# Fitting a minibinder to the phosphatase SixA

The starting design is an 88-residue minibinder that rests two helices against the phosphohistidine phosphatase SixA from Ketobacter.

Target sequence: MRHGDAESSARTDSERPLSEQGKAEAASMVQYLIAEPPVNLLVSPYLRAQQTAAIVLSGLEKNGFKPDVQTTPNITPDDNPREIIAKLSDMSDGPLMIVSHNPFVSLLVSLLTQGHTQVGMAMATASIACVTADVWELGAADLHWYNTPSI

Starting design: MSRRRVTIVRIRYRFVPGPDGDRLRFTVYLLDEDGEEHVEEIDVPAEYGRFLNDDDIRDLVWDRVDRENGLPASIDPDAPVERLADER

Modelled complex:
């Protein structure tokens, strides 16, 4: 999941909060998670990612789901997604959701589904790409679905 | 970079060859509290550029300058983002 739309000003980039639009976007995405809810959330330490995850968590809890939530320092915009790919096999026995930023999330999807970044999809704010694989290796996953906020 | 608060007022970028493959080079124009202009260069892997619009570039550049400046940076939310002609 990419974080929702954020305010254009803050004291620092990492403290830039969600806009009202971004909050509404994040809330609208809960409907796509109900059939196969995440059991773990890995969340960037940046405020906009934390707020996005908190809104999604609130929606999941209202539907009777209680995923574990972890702040994960190596999924910020400028981090290398290959590092988290190397760890995916050991991270969860159920569906895992990563809440992060572009270019990180878009690179991650391209690497998992294609094994390279020569072409790919730039993820919209608050969008969720769901990928499935028998093994978590480069190019070994399929894009199961991709949903964007309709608002 | 100065320890004073700076404002990002313009970003230009190009793809450049590098020893470990192509890079995306940002030329970042900063204005300090005294009205003095500073210029910084920031390199990221060229692969990032396929997944960034102008707003994403502002976000990425702001994050990098803020971490490297040692003090909080600001950005003009309308700071121009311009692609330059690529180096060879």

On the binder's helix 1, E47 pairs with the target's R82, while Y48 and F51 lie against the target helix carrying P103 and L107. On helix 2, D56 and D59 form salt bridges with the target's R2 and R16, R64 and R67 pair with its D78, and W62 covers its S9 to D13 stretch.

Nothing here was measured in a lab: the structures are computed, and each outcome reflects how favorable the modelled interface looks. Mutations are always in the binder, and each variant is compared with the working design, the best so far.

## Variant 1

E47K + L52F + R64F is predicted to destabilize the complex severely. No reliable pose emerges, so the new contacts are unknown. The mutations remove salt bridges to the target's R82 and D78 and enlarge the side chain beside its P103.

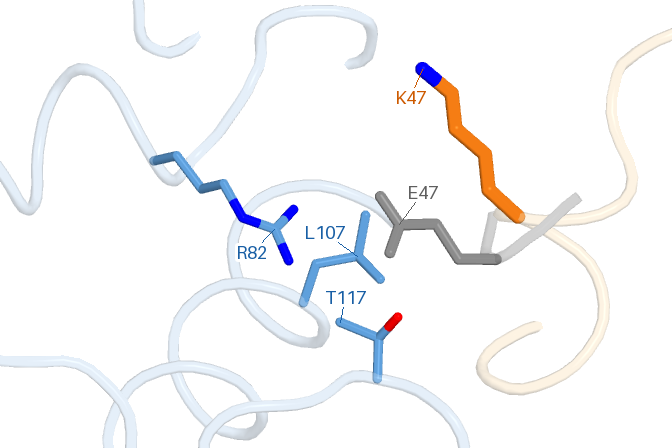
E47K near the target's R82, L107 and T117, with the old side chain gray, the new one orange and target residues blue. The close-ups each come from a single predicted structure, whose polar contacts are dashed; some don't hold up in repeat predictions, and the text doesn't count them.

## Variant 2

E47F + L52Y is also predicted to be strongly destabilizing, again without a trustworthy pose. Phenylalanine cannot reproduce the glutamate's salt bridge to the target's R82 or its hydrogen bond to T117, though the bulkier Y52 may matter too.

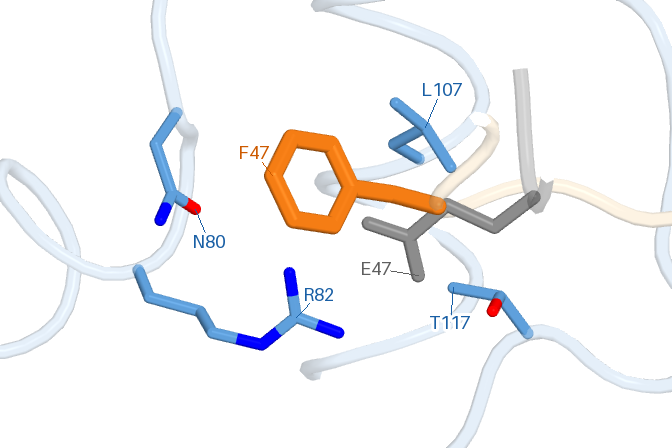
E47F, laid onto the earlier design's pose, with the target's R82, L107 and T117.

## Variant 3

With E47S + D63L, predicted stability falls sharply. The short serine only grazes the target's L107 and T117. On helix 2, L63 gains packing against the target's P77 but gives up the aspartate's hydrogen bond to Y46.

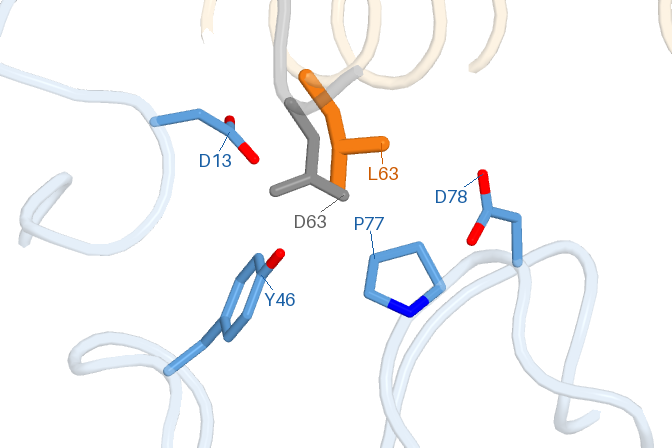
D63L with the target's D13, Y46, P77 and D78.

## Variant 4

R5W + F51W is predicted to destabilize the complex. The binder's loop residue 5 trades a hydrogen bond to the target's R11 backbone for packing. W51 reaches the target's T117 and A122 but leaves M121, and neighboring R50 loses its bond to the Q118 backbone, perhaps displaced by the larger ring.

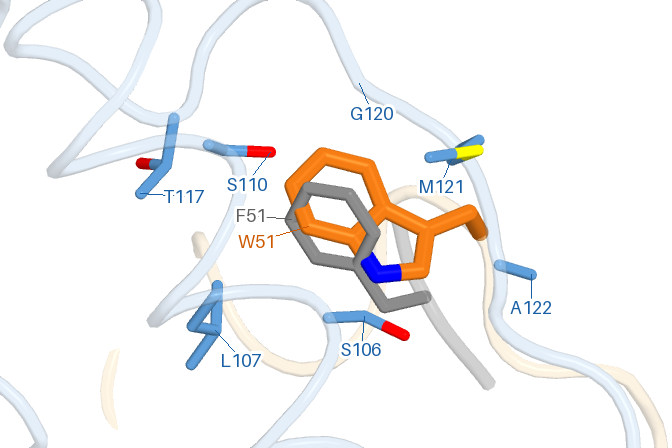
F51W with the target's L107, T117, M121 and A122.

## Variant 5

For E47K + L60A, the prediction is a large destabilization with no dependable pose. Lysine would bring positive charge toward the target's R82, while alanine removes most of the side chain that rested on its P77 and D78.

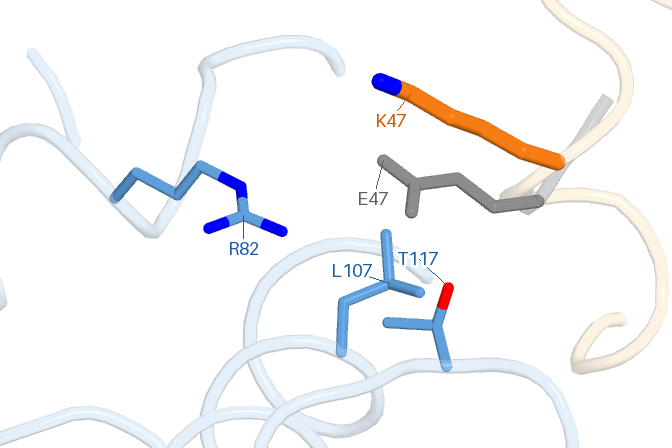
E47K with the target's R82, L107 and T117.

## Variant 6

D59T + D63E + A73Y is predicted to leave the complex less stable. Both helix 2 positions stop placing negative charge near the target's D13, but E63 now approaches its D78, possibly just relocating the repulsion. T59 holds the target's R16 by a hydrogen bond instead of a salt bridge, and Y73 hardly meets the target.

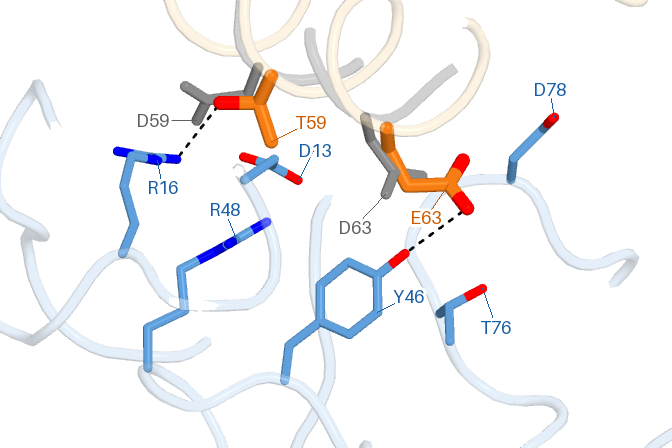
D63E and D59T with the target's D13, R16, Y46 and D78.

## Variant 7

Y48W + D63E + P72E brings a large predicted destabilization. W48 keeps the tyrosine's packing but loses its hydrogen bond to the target's D78 backbone. E63 again sits near that acidic residue, and the binder's loop position 72 comes away from the target's T12.

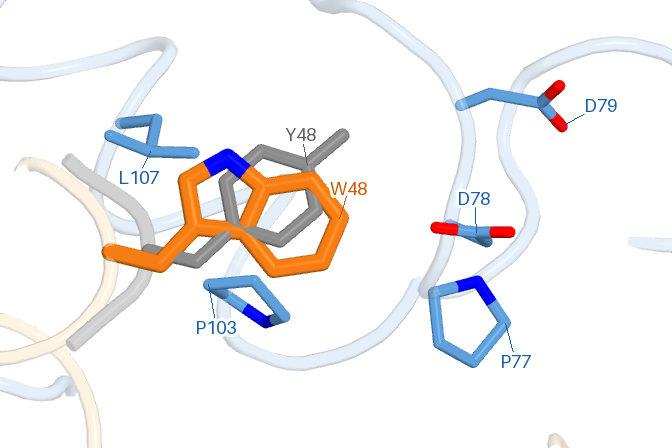
Y48W with the target's D78, P103 and L107.

## Variant 8

E47R + L52K + D59N is predicted to destabilize the complex heavily, and its pose is too uncertain to read. It removes the acidic partners of the target's R82 and R16 and puts a charge where leucine met the nonpolar P103.

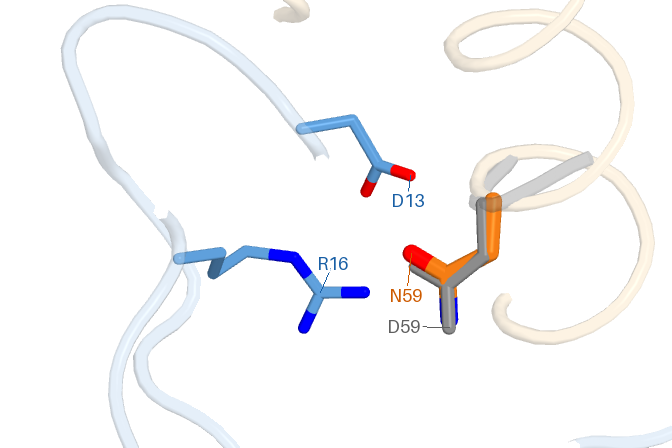
D59N, laid onto the earlier design's pose, with the target's D13 and R16.

## Variant 9

Predicted stability drops with L60V + D66E + P72K. E66 adds a hydrogen bond to the target's D13 backbone, but the shorter V60 loses the target's P77 and D78, and K72 only brushes T12. The lost packing may outweigh the new bond.

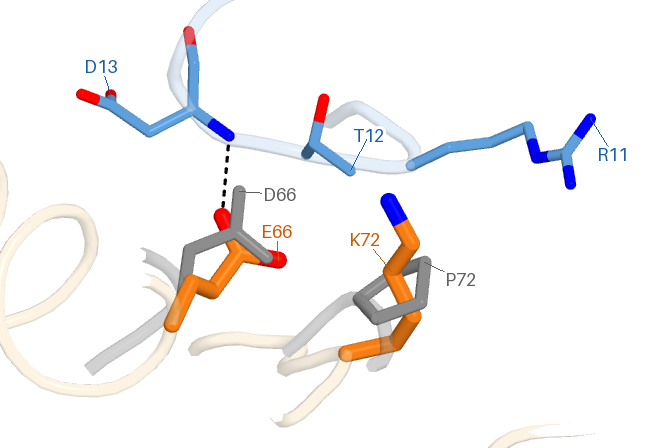
D66E and P72K with the target's R11, T12 and D13.

## Variant 10

E47D + R50P is predicted to be destabilizing. The shorter D47 keeps the target's T117 but no longer reaches R82 or L107. Proline rests on the target's V119 but cannot donate the hydrogen bonds that R50 made to the T117 and Q118 backbone.

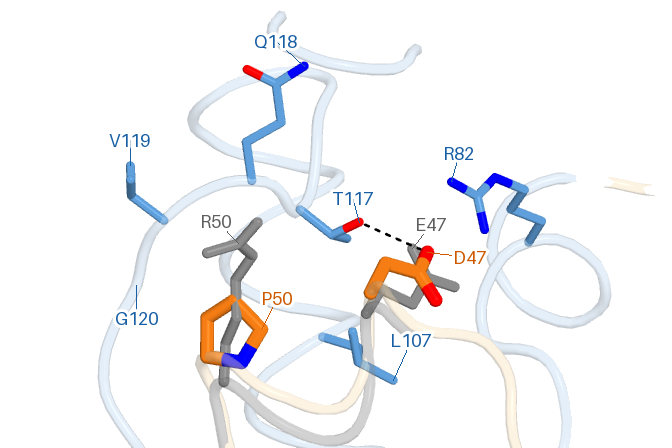
E47D and R50P with the target's R82, L107, T117, Q118 and V119.

## Variant 11

R50Q + I75V is predicted to stabilize the complex, and becomes the working design. Q50 keeps the hydrogen bonds to the target's T117 and Q118 backbone, adds one to G120, and packs against V119 instead of Q118. A neutral amide, able to donate and accept, seems well suited to this loop. V75 only skims the target's S8, so Q50 is the likelier contributor, though neither was tried alone.

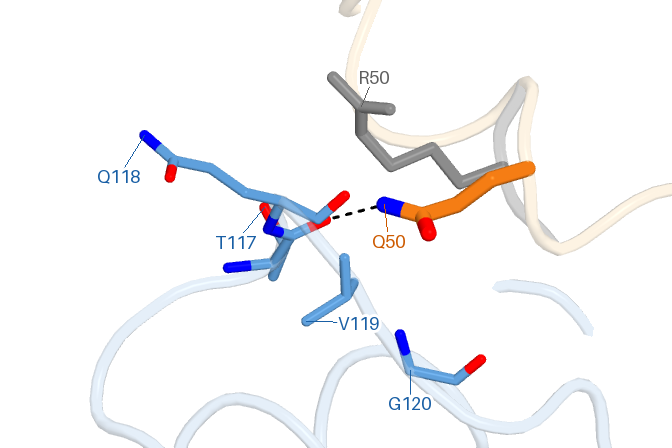
R50Q with the target's T117, Q118, V119 and G120.

## Variant 12

Y48W + R64K is predicted to destabilize the complex markedly. K64 retains the salt bridge to the target's D78, but W48 loses the tyrosine's hydrogen bonds to that residue, and the binder's D63 now lies unfavorably close to it. E47 also lets go of the target's R82 and L107.

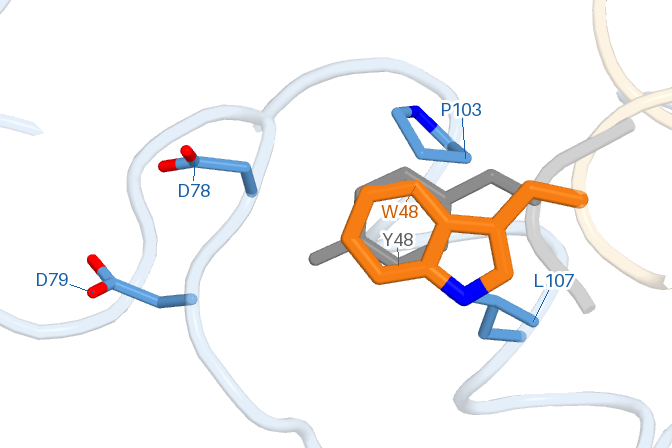
Y48W with the target's D78, P103 and L107.

## Variant 13

A steep predicted loss of stability follows E47D + L52M + D63Q. M52 still meets the target's P103, and Q63 gains hydrogen bonds to its T76 and D78 backbone. However, D47 falls short of the target's R82 and L107, and Y48 loses its bonds to the target's D78, which may cancel those gains.

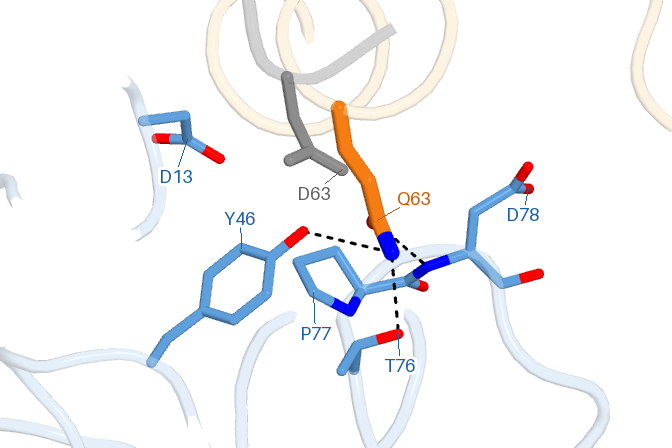
D63Q with the target's D13, Y46, T76 and D78.

## Variant 14

Y48W + D59S + D63L is predicted to stabilize the complex, and all three mutations join the working design. Two binder aspartates near the target's D13 are gone: S59 hydrogen-bonds to the target's D13, R16 and R48, while L63 rests on its P77. W48 packs against the target's D78, P103 and L107, and F51 gains contact with N102 and P103.

Y48W and D63L both appeared in losing variants, so context seems to matter, and relief of charge repulsion is a plausible explanation. The gain comes even though E47 loses its salt bridge to the target's R82.

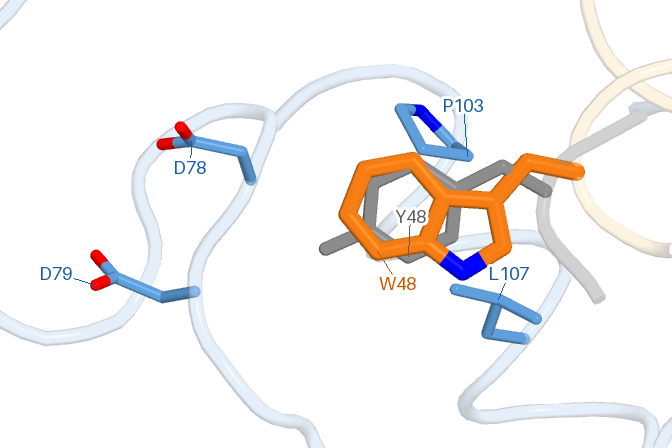
Y48W with the target's D78, P103 and L107.

## Variant 15

E47D + W62N + R64K is predicted to destabilize the complex. D47 and K64 preserve their links to the target's T117 and D78. The most visible change is on helix 2, where W62 covered the target's A10, T12, D13 and R16, and N62 reaches only D13.

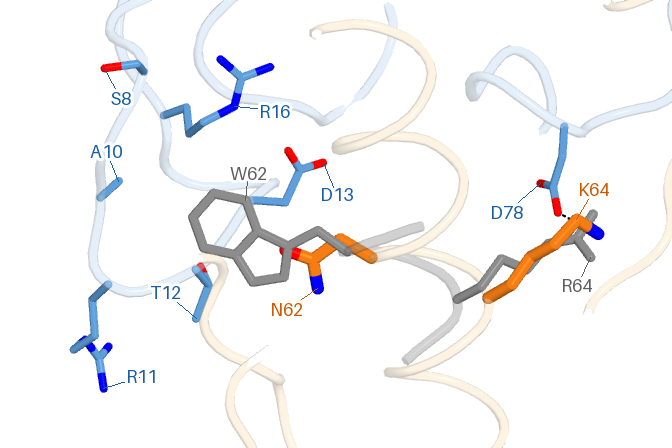
W62N and R64K with the target's A10, T12, D13, R16 and D78.

## Variant 16

With D43E + L60F + W62L, the complex is predicted to be far less stable. Strand position 43 makes no lasting target contact, and F60 adds packing on the target's P103. L62 keeps only the target's D13, so the lost tryptophan surface is a possible cause.

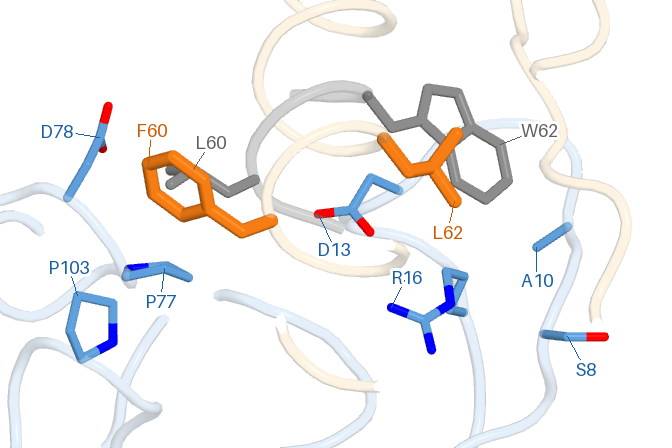
W62L and L60F with the target's A10, D13, R16, D78 and P103.

## Variant 17

W62N + L63Q + D78N leaves predicted stability about unchanged, so the working design stays. N62 again touches only the target's D13, but Q63 hydrogen-bonds to the target's T76 and D78 backbone, and R67 gains a salt bridge to its D79. These may offset the missing ring. The binder's own residue 78 has no steady contact.

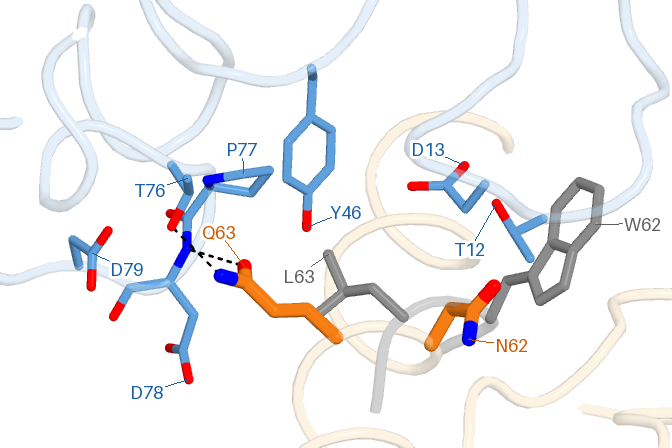
L63Q and W62N with the target's T12, D13, T76 and D78.

## Variant 18

M1H + F15Q + W62L is predicted to be strongly destabilizing. L62 again loses the target's A10, T12 and R16. Binder positions 1 and 15 make no steady target contact, though a polar residue in strand 1 could disturb the binder's fold.

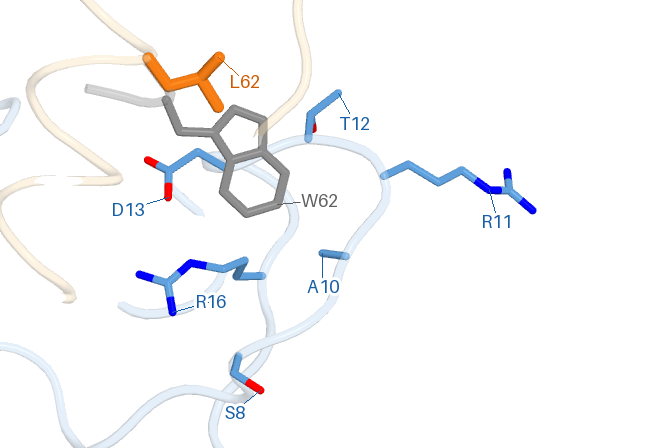
W62L with the target's A10, T12, D13 and R16.

## Variant 19

D56N + L63M + P72S gives a large predicted destabilization and no credible pose. N56 lacks the charge that paired with the target's R2, a reasonable suspect, but without new contacts the mutations cannot be told apart.

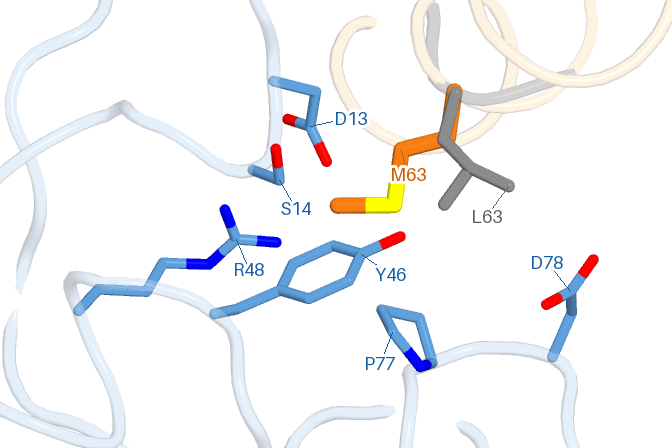
L63M, laid onto the earlier design's pose, with the target's Y46, P77 and D78.

## What this target wants

The best design is variant 14, which carries Y48W + R50Q + D59S + D63L + I75V. Its interface is modelled with confidence, and the complex is predicted to be much more stable than at the start.

Final design: MSRRRVTIVRIRYRFVPGPDGDRLRFTVYLLDEDGEEHVEEIDVPAEWGQFLNDDDIRSLVWLRVDRENGLPASVDPDAPVERLADER

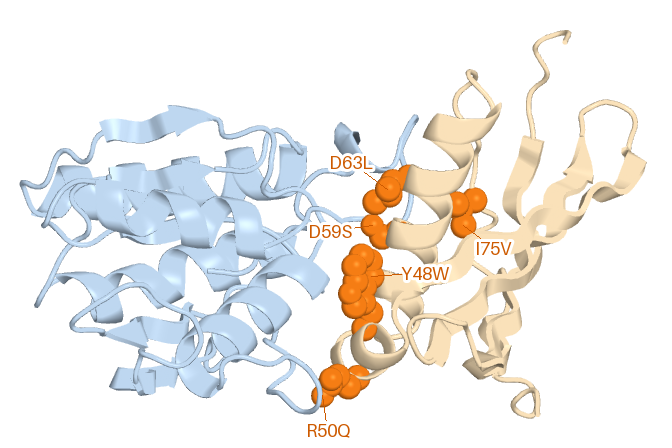
The whole final complex, with the target pale blue, the binder pale orange and side chains that differ from the start as orange spheres.

On and just after helix 1, the predictions favor nonpolar packing against the target's P103 and L107 region, supplied by W48, F51 and L52, with glutamine at 50 bonding to the target's T117 to G120 backbone. Glutamate looks safest at 47: every variant replacing it lost, although its salt bridge to the target's R82 appears dispensable.

On helix 2, they favor charge where it has an opposite partner, with D56 facing the target's R2 and R64 and R67 facing its D78. Near the target's D13 they prefer neutral residues: a small hydrogen-bonding serine at 59, and leucine or perhaps glutamine at 63. Leucine at 60 and tryptophan at 62 provide the packing, though one variant tolerated asparagine at 62.

The predictions argue against acids crowding the target's D13 and D78, positive charge at binder position 47, proline at 50, and smaller side chains at 60 or 62 without compensating contacts. Because every variant combined mutations, these preferences are inferences about each position.